Designing a minibinder against a RimJ/RimL acetyltransferase

The target is a RimJ/RimL family protein N-acetyltransferase from Actinomycetes.

Target sequence: MTTHTGLTAVTWPLRTDRLSLRPATTGDTGATWHFRRRADVSHWITRASATLDDHRTWFEAPETLARTLVIEHSGAVIGDLMVKIEDAWAQTEIAEEARSVHAELGWVLDPDHAGHGYATEAVRELLRLCFEDLGLRRVTAVCFADNEASWRLMERVGMRREFHTVRDSLHRSGEWLDCLGYALLADEWRISRG

Starting binder sequence: VDPDNIDDVRDAYEESYQEYRQAKNRYSEQGYYRGASGNPRLNRLESAYELYEAAYIFLMRADRSTSDDERRDFRDIAREALRRADDLMAQ

Computed backbone of the complex, before any changes:
Amino acid sequence: MTTHTGLTAVTWPLRTDRLSLRPATTGDTGATWHFRRRADVSHWITRASATLDDHRTWFEAPETLARTLVIEHSGAVIGDLMVKIEDAWAQTEIAEEARSVHAELGWVLDPDHAGHGYATEAVRELLRLCFEDLGLRRVTAVCFADNEASWRLMERVGMRREFHTVRDSLHRSGEWLDCLGYALLADEWRISRG
Amino acid sequence: VDPDNIDDVRDAYEESYQEYRQAKNRYSEQGYYRGASGNPRLNRLESAYELYEAAYIFLMRADRSTSDDERRDFRDIAREALRRADDLMAQ
């Protein structure tokens, strides 16, 4: 039996030049609420919690905590990351070989810390974690096409655009917007990290 | 499922995952692979196995922790996940 608990085997925190990444705890609810409550943060991300209590209910849910990391800079939480380990699609008789070999990624940075390359630095370490510590074969991330900062970051870290969908995603403004999907393979990561 | 027995929690996670995968495979054979996200039974099974998985993760974190407070917090998270997962599977 292969377990999908590889984040537990990692020695935390992960450190970059300026940042520390670690699993979220219930103690991070207030700090993550601080930046996630902002309209400019919620404009592009899936969840826009109306109150601290709504945020707490979602953030502290066991399945959310299990897939969430926080980004620390100088002891302060300045953002969070999502790592959803998942199966690849596979033909039925070999599906067990495709179990937990992919991940969907997400990230949010406090806008008060924007403009310093912190998000790029955090996402590069997240990619290293996925490929080198977890041994995943492929990771993906998606964003609204109009979220230029997000897909430029994905391209900057070496992810490759795989699809552009047309007005298939409903934004909370009521508009149907385009979506972009990006991916990176373990082989592409190994070539690029030289 | 007994939250004090990590092996029982691991087995519940594996059993719930296999039930979800088998249900998803039968749905895909009917040509509704993309539509599975809207299927209430598949959504319920997916939520349940994810909660059993979270419970197993937090019990493993508790076993690795050297802090009594951390161990208690992790076990409390695992118990909540198991309660919710058991409720989903009872439907």

All structures and binding changes here are computed predictions, not measurements.

1. How would binding shift if the binder took on Y33V? Prediction: It would probably not shift. The binder's loop residue Tyr33 rests against target Trp89. Valine gives up that contact, while binder Ile57 gains one with target Thr8. The ring appears dispensable, and the starting design remains the current lead.

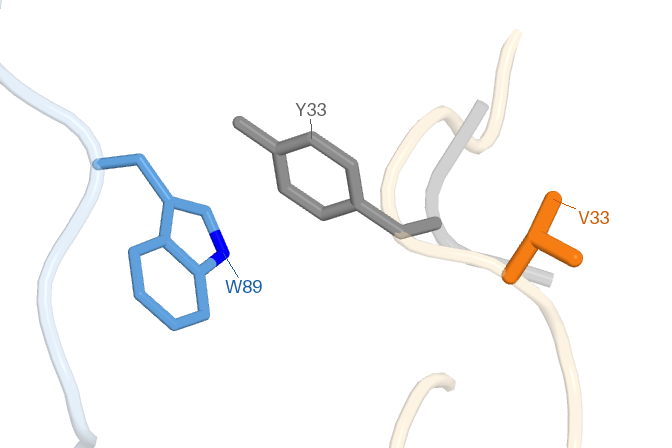
Y33V beside target Trp89, with the old side chain gray, the new one orange and target residues blue. The close-ups each come from a single predicted structure, whose polar contacts are dashed; some don't hold up in repeat predictions, and the text doesn't count them.

2. What is the net effect of R26Y on binding? Prediction: A net gain. Neither arginine nor tyrosine at this helix 1 position keeps steady contact with the target, so the contacts do not explain the result. This candidate becomes the current lead.

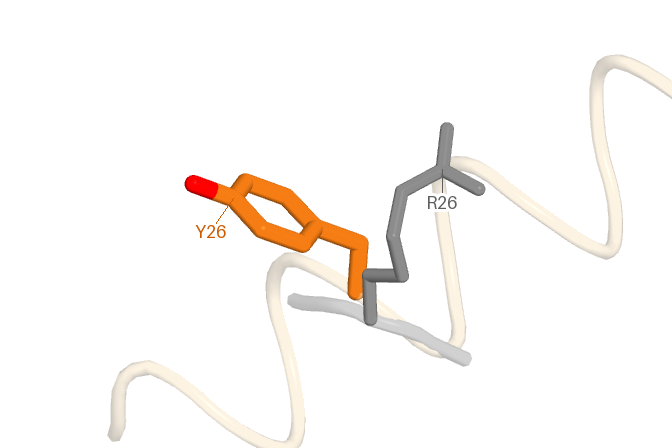
R26Y, with no target residue near enough to draw.

3. Would D63A help or hurt the interaction? Prediction: Neither, really. Binder position 63, in helix 2, has no lasting target contact before or after, which may be why its charge matters little. The replacement is not kept.

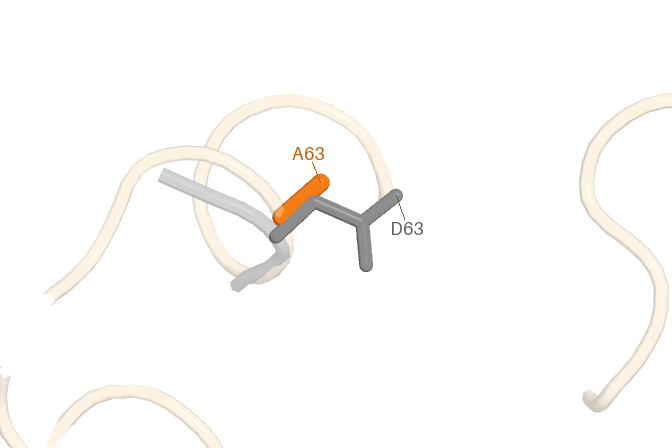
D63A, with no target residue within drawing range.

4. How would binding shift with F58M and A81G? Prediction: It would probably strengthen. In binder helix 2, Met58 lies against target Leu65 and Ala66, as phenylalanine does. In helix 3, Gly81 only grazes target Pro62, where alanine makes firmer contact. Binder Ile57 now reaches target Ala66, and binder Arg61 hydrogen-bonds to the target backbone at Ala24 and Leu65. Less bulk may let the helices settle better, though neither replacement is tested alone. Both are carried forward.

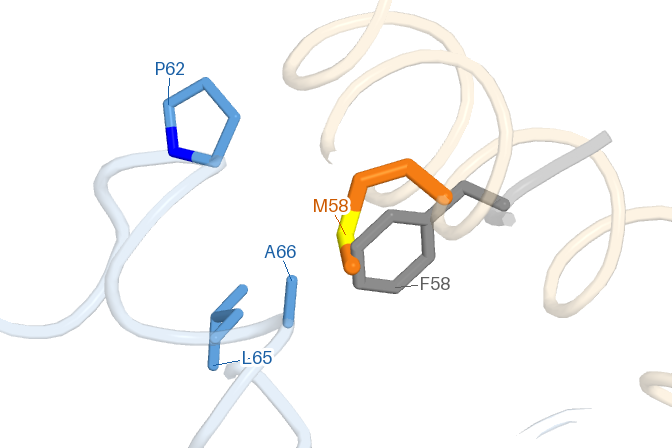
F58M with target Pro62, Leu65 and Ala66.

5. What is the net effect of adding M60I, D76R and L82V? Prediction: A net gain in binding. Binder Ile60 preserves the contact with target Thr8, and position 82 stays out of the interface. In helix 3, Arg76 forms a salt bridge to target Glu60 that aspartate cannot offer. Binder Ile57 and Asp73 gain contacts with target Thr5 and Thr26 respectively, while binder Arg61 loses its bond to target Ala24. The new charge pair is a plausible but unproven contributor. All three replacements join the current lead.

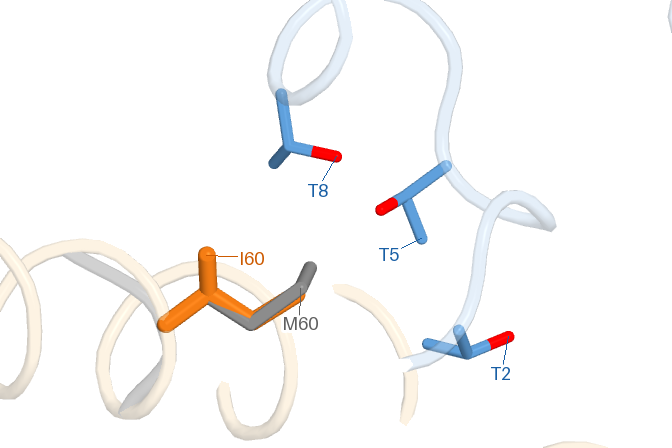
M60I with target Thr2, Thr5 and Thr8.

6. Would Y17D, Q18D and Y56N help or hurt? Prediction: Hurt, badly. In binder helix 1, Tyr17 hydrogen-bonds to target Asp87 and lies against both it and target Arg99. Aspartate substitutes a salt bridge to Arg99, but binder Tyr13 and Glu14 lose their links to that arginine. Binder Asp18 drops glutamine's faint contacts, and Asn56 loses tyrosine's contact with target Thr5. A new charge pair seemingly cannot repay so much lost packing. The current lead stands.

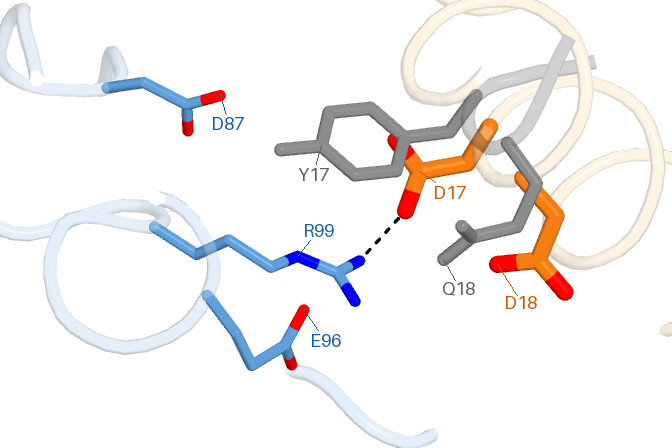
Y17D and Q18D with target Asp87, Glu96 and Arg99.

7. How would binding shift with S28Y and Y56V? Prediction: It would probably stay about the same. Binder Ser28 skims target Thr92, whereas tyrosine reaches target Trp89. Binder Val56 still meets target Thr5, and binder Glu53 gains hydrogen bonds to target His4. Position 56 may need a nonpolar surface more than a ring, though the other gains could mask a cost. Neither replacement is kept.

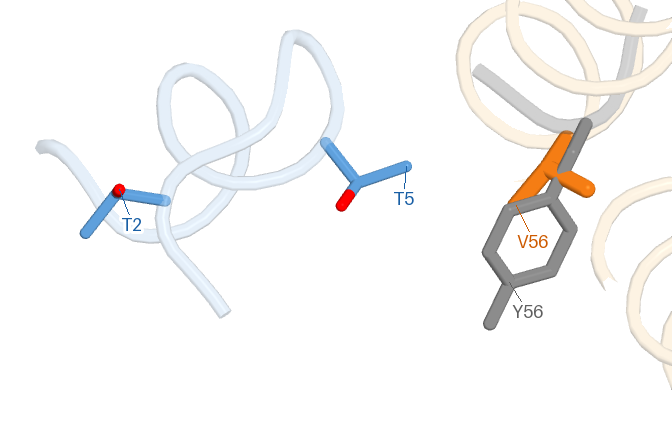
Y56V with target Thr2 and Thr5.

8. What is the net effect of M58F, I60L, R64Q and D68E? Prediction: A net loss in binding. Binder Phe58 still meets target Leu65 and Ala66. Binder Leu60 and Gln64 keep their contacts with target Thr8, the leucine adding target Thr5, and position 68 stays clear. However, binder Ile57 loses target Ala66, and binder Arg61 loses its bonds to the target backbone at Leu65 and Ala66. The rigid ring may displace these neighbors, consistent with candidate 4. This set is dropped.

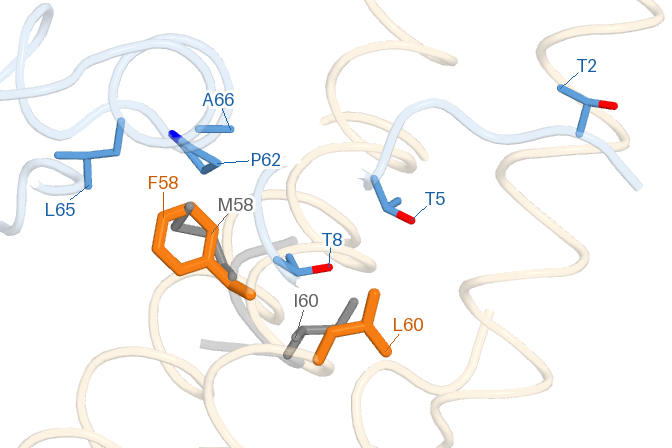
M58F and I60L with target Thr5, Thr8, Leu65 and Ala66.

9. Would R10I, R21L, I77V and R84M help or hurt? Prediction: Hurt. Binder Ile10 gains a contact with target Thr3, position 21 remains marginal, and binder Val77 keeps target Pro62 while adding Leu65. But binder Met84 only brushes Pro62, where arginine forms a salt bridge to target Glu63, and binder Ile57 loses target Thr5. These losses may outweigh the added nonpolar contact. The current lead is unchanged.

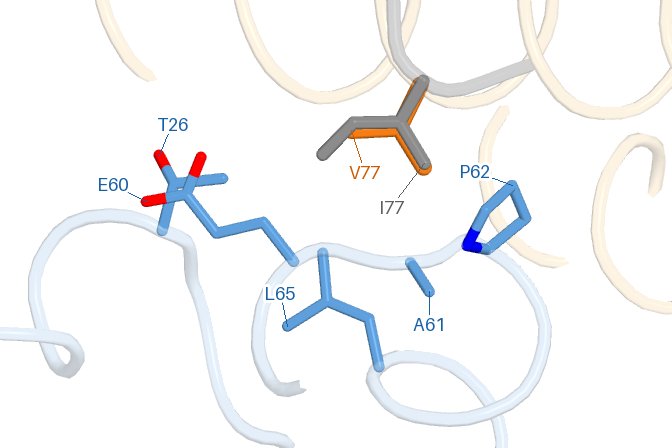
I77V with target Thr26, Glu60, Ala61, Pro62 and Leu65.

10. How would binding shift with M58Q and I77Y? Prediction: It would likely weaken. Binder Gln58 scarcely reaches target Leu65 and Ala66, a nonpolar patch that probably suits methionine better. Binder Tyr77 leaves target Pro62 for target Thr25, Thr26 and Leu65, hydrogen-bonding to the Thr26 backbone. Binder Asn25, Arg34 and Ala54 all lose contacts, suggesting that the binder shifts as a whole. Neither replacement is retained.

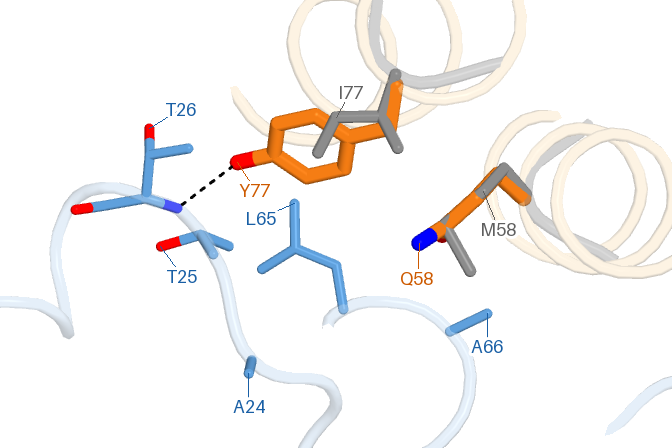
I77Y and M58Q, with the old binder laid onto the new pose, beside target Ala24, Thr25, Thr26, Leu65 and Ala66.

11. What is the net effect of G81V and R84K? Prediction: A large net loss in binding. Binder Val81 meets target Pro62 more fully than glycine does, but Lys84, although still positive, loses the salt bridge to target Glu63. Binder Arg76 and Asp73 also part from target Glu60 and Thr26. Valine may wedge helix 3 away, though its effect cannot be separated from that of the shorter lysine. The candidate is set aside.

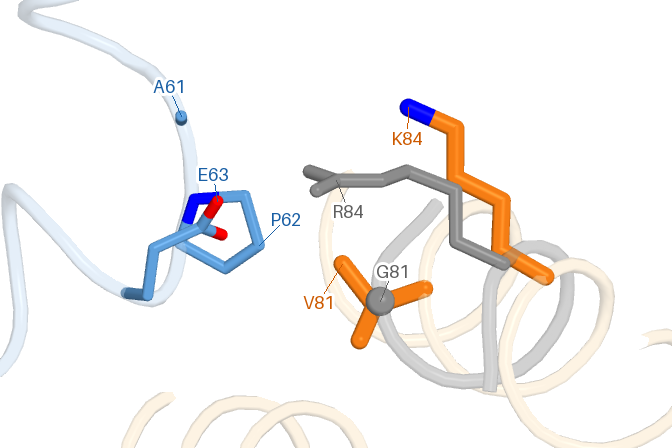
R84K and G81V with target Ala61, Pro62 and Glu63.

12. Would Y17R and I60M help or hurt? Prediction: Hurt. Binder Arg17 trades tyrosine's hydrogen bond for salt bridges to target Asp87 and Glu96, but puts positive charge against target Arg99. Binder Met60 keeps the contact with target Thr8, while binder Ile57 loses target Thr5. Neutral tyrosine may suit this patch of mixed charges better than either charged replacement. The current lead holds.

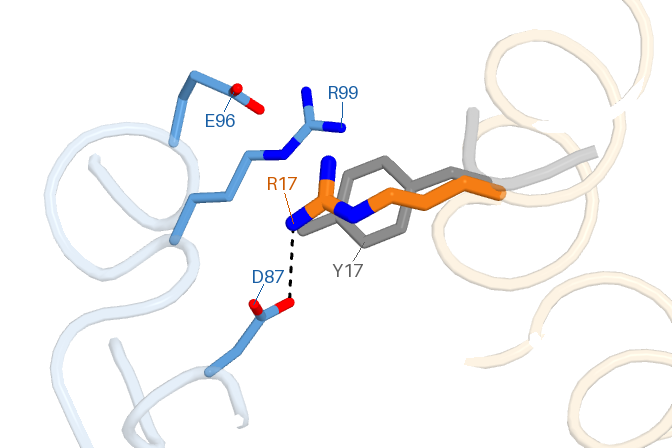
Y17R with target Asp87, Glu96 and Arg99.

13. How would binding shift with S28A, Y33P, E46K and D68E? Prediction: It would probably strengthen. Binder Ala28 grazes target Thr92 as serine does, Pro33 loses a faint contact with target Trp89, and position 68 remains clear. Binder Lys46, unlike glutamate, sits near target Lys84, a like charge. Binder Glu70 does gain a contact with target Thr25, but the contacts offer little explanation. All four replacements are carried forward.

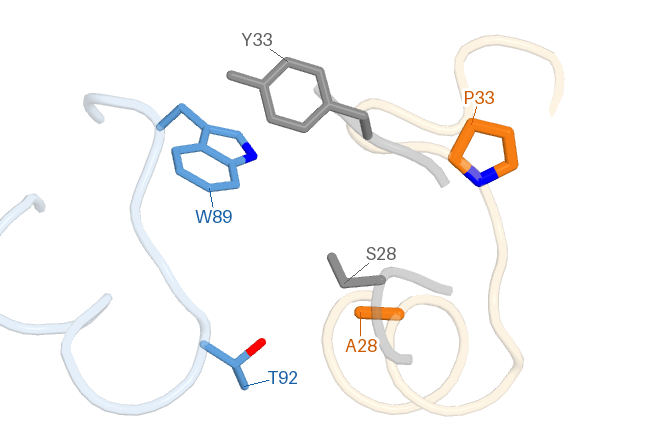
S28A and Y33P with target Trp89 and Thr92.

14. What is the net effect of R21K, A28T, R34A and R61K? Prediction: A net loss in binding. Binder positions 21 and 28 lose faint contacts, and Ala34 retains little of arginine's packing against target Trp89. Binder Lys61 forfeits the hydrogen bonds to the target backbone at Leu65 and Ala66. Arginine's broad tip can donate to neighboring carbonyls together, which may account for part of the difference. None of these is kept.

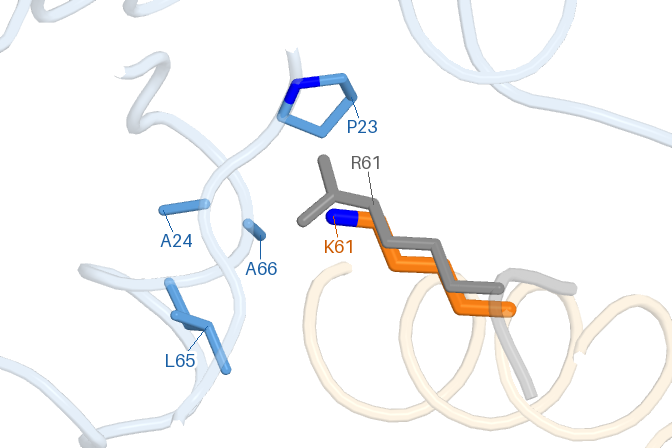
R61K with target Pro23, Ala24, Leu65 and Ala66.

15. Would Y13Q, Y17F and L51K help or hurt? Prediction: Hurt, by a wide margin. Binder Gln13 loses the hydrogen bond to target Arg99. Binder Phe17 keeps the ring's packing but lacks the hydroxyl that bonds to target Asp87. Binder Lys51 turns a glancing contact into a salt bridge with target Glu63, while binder Arg84 loses that same partner. The candidate thus seems to shed hydrogen bonds while merely relocating a charge pair. It is not adopted.

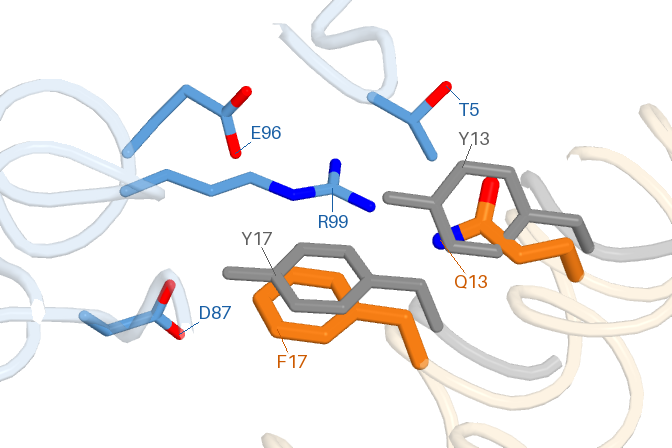
Y17F and Y13Q with target Thr5, Asp87, Glu96 and Arg99.

16. How would binding shift with E14Y, R64K and R84G? Prediction: It would likely weaken. Binder Lys64 preserves the hydrogen bond to the backbone of target Thr8. Binder Tyr14 and Gly84, however, abandon salt bridges to target Arg99 and Glu63 respectively. A new bridge from binder Arg21 to target Glu96 apparently does not compensate. The current lead stays.

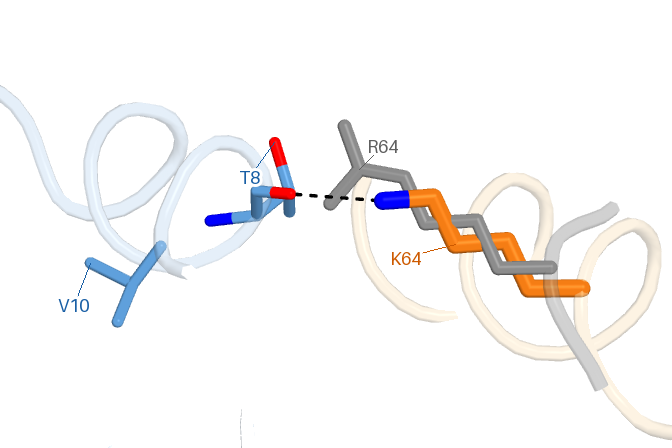
R64K with target Thr8 and Val10.

The best design overall is candidate 13, predicted to bind far better than the start, with a confidently modelled interface. It carries R26Y, S28A, Y33P, E46K, F58M, M60I, D68E, D76R, A81G and L82V.

Final binder sequence: VDPDNIDDVRDAYEESYQEYRQAKNYYAEQGYPRGASGNPRLNRLKSAYELYEAAYIMLIRADRSTSEDERRDFRRIAREGVRRADDLMAQ

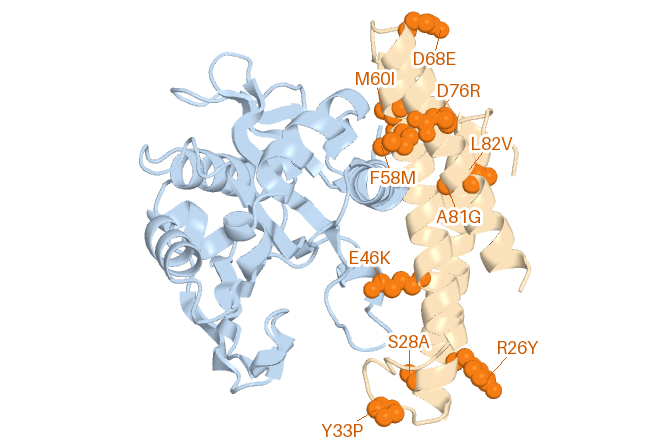
The final complex, with the target pale blue, the binder pale orange and side chains that differ from the start as orange spheres.

What does this target want from a binder? Most replacements come in groups, so individual preferences are inferences. In helix 1, the predictions favor hydrogen-bonding tyrosines at 13 and 17 and an acidic Glu14, together engaging target Asp87 and Arg99. In helix 2, they favor nonpolar surfaces at 56, 57 and 60 against target Thr5 and Thr8, with flexible Met58 and backbone-bonding Arg61 at target Leu65 and Ala66. In helix 3, they favor aliphatic Ile77 and tiny Gly81 by target Pro62, flanked by arginines at 76 and 84 that pair with target Glu60 and Glu63.

The predictions disfavor candidates that put a charge at binder position 17 or strip its hydroxyl, place a ring or polar amide at 58, add bulk at 77 or 81, or replace Arg61 or Arg84, even with lysine.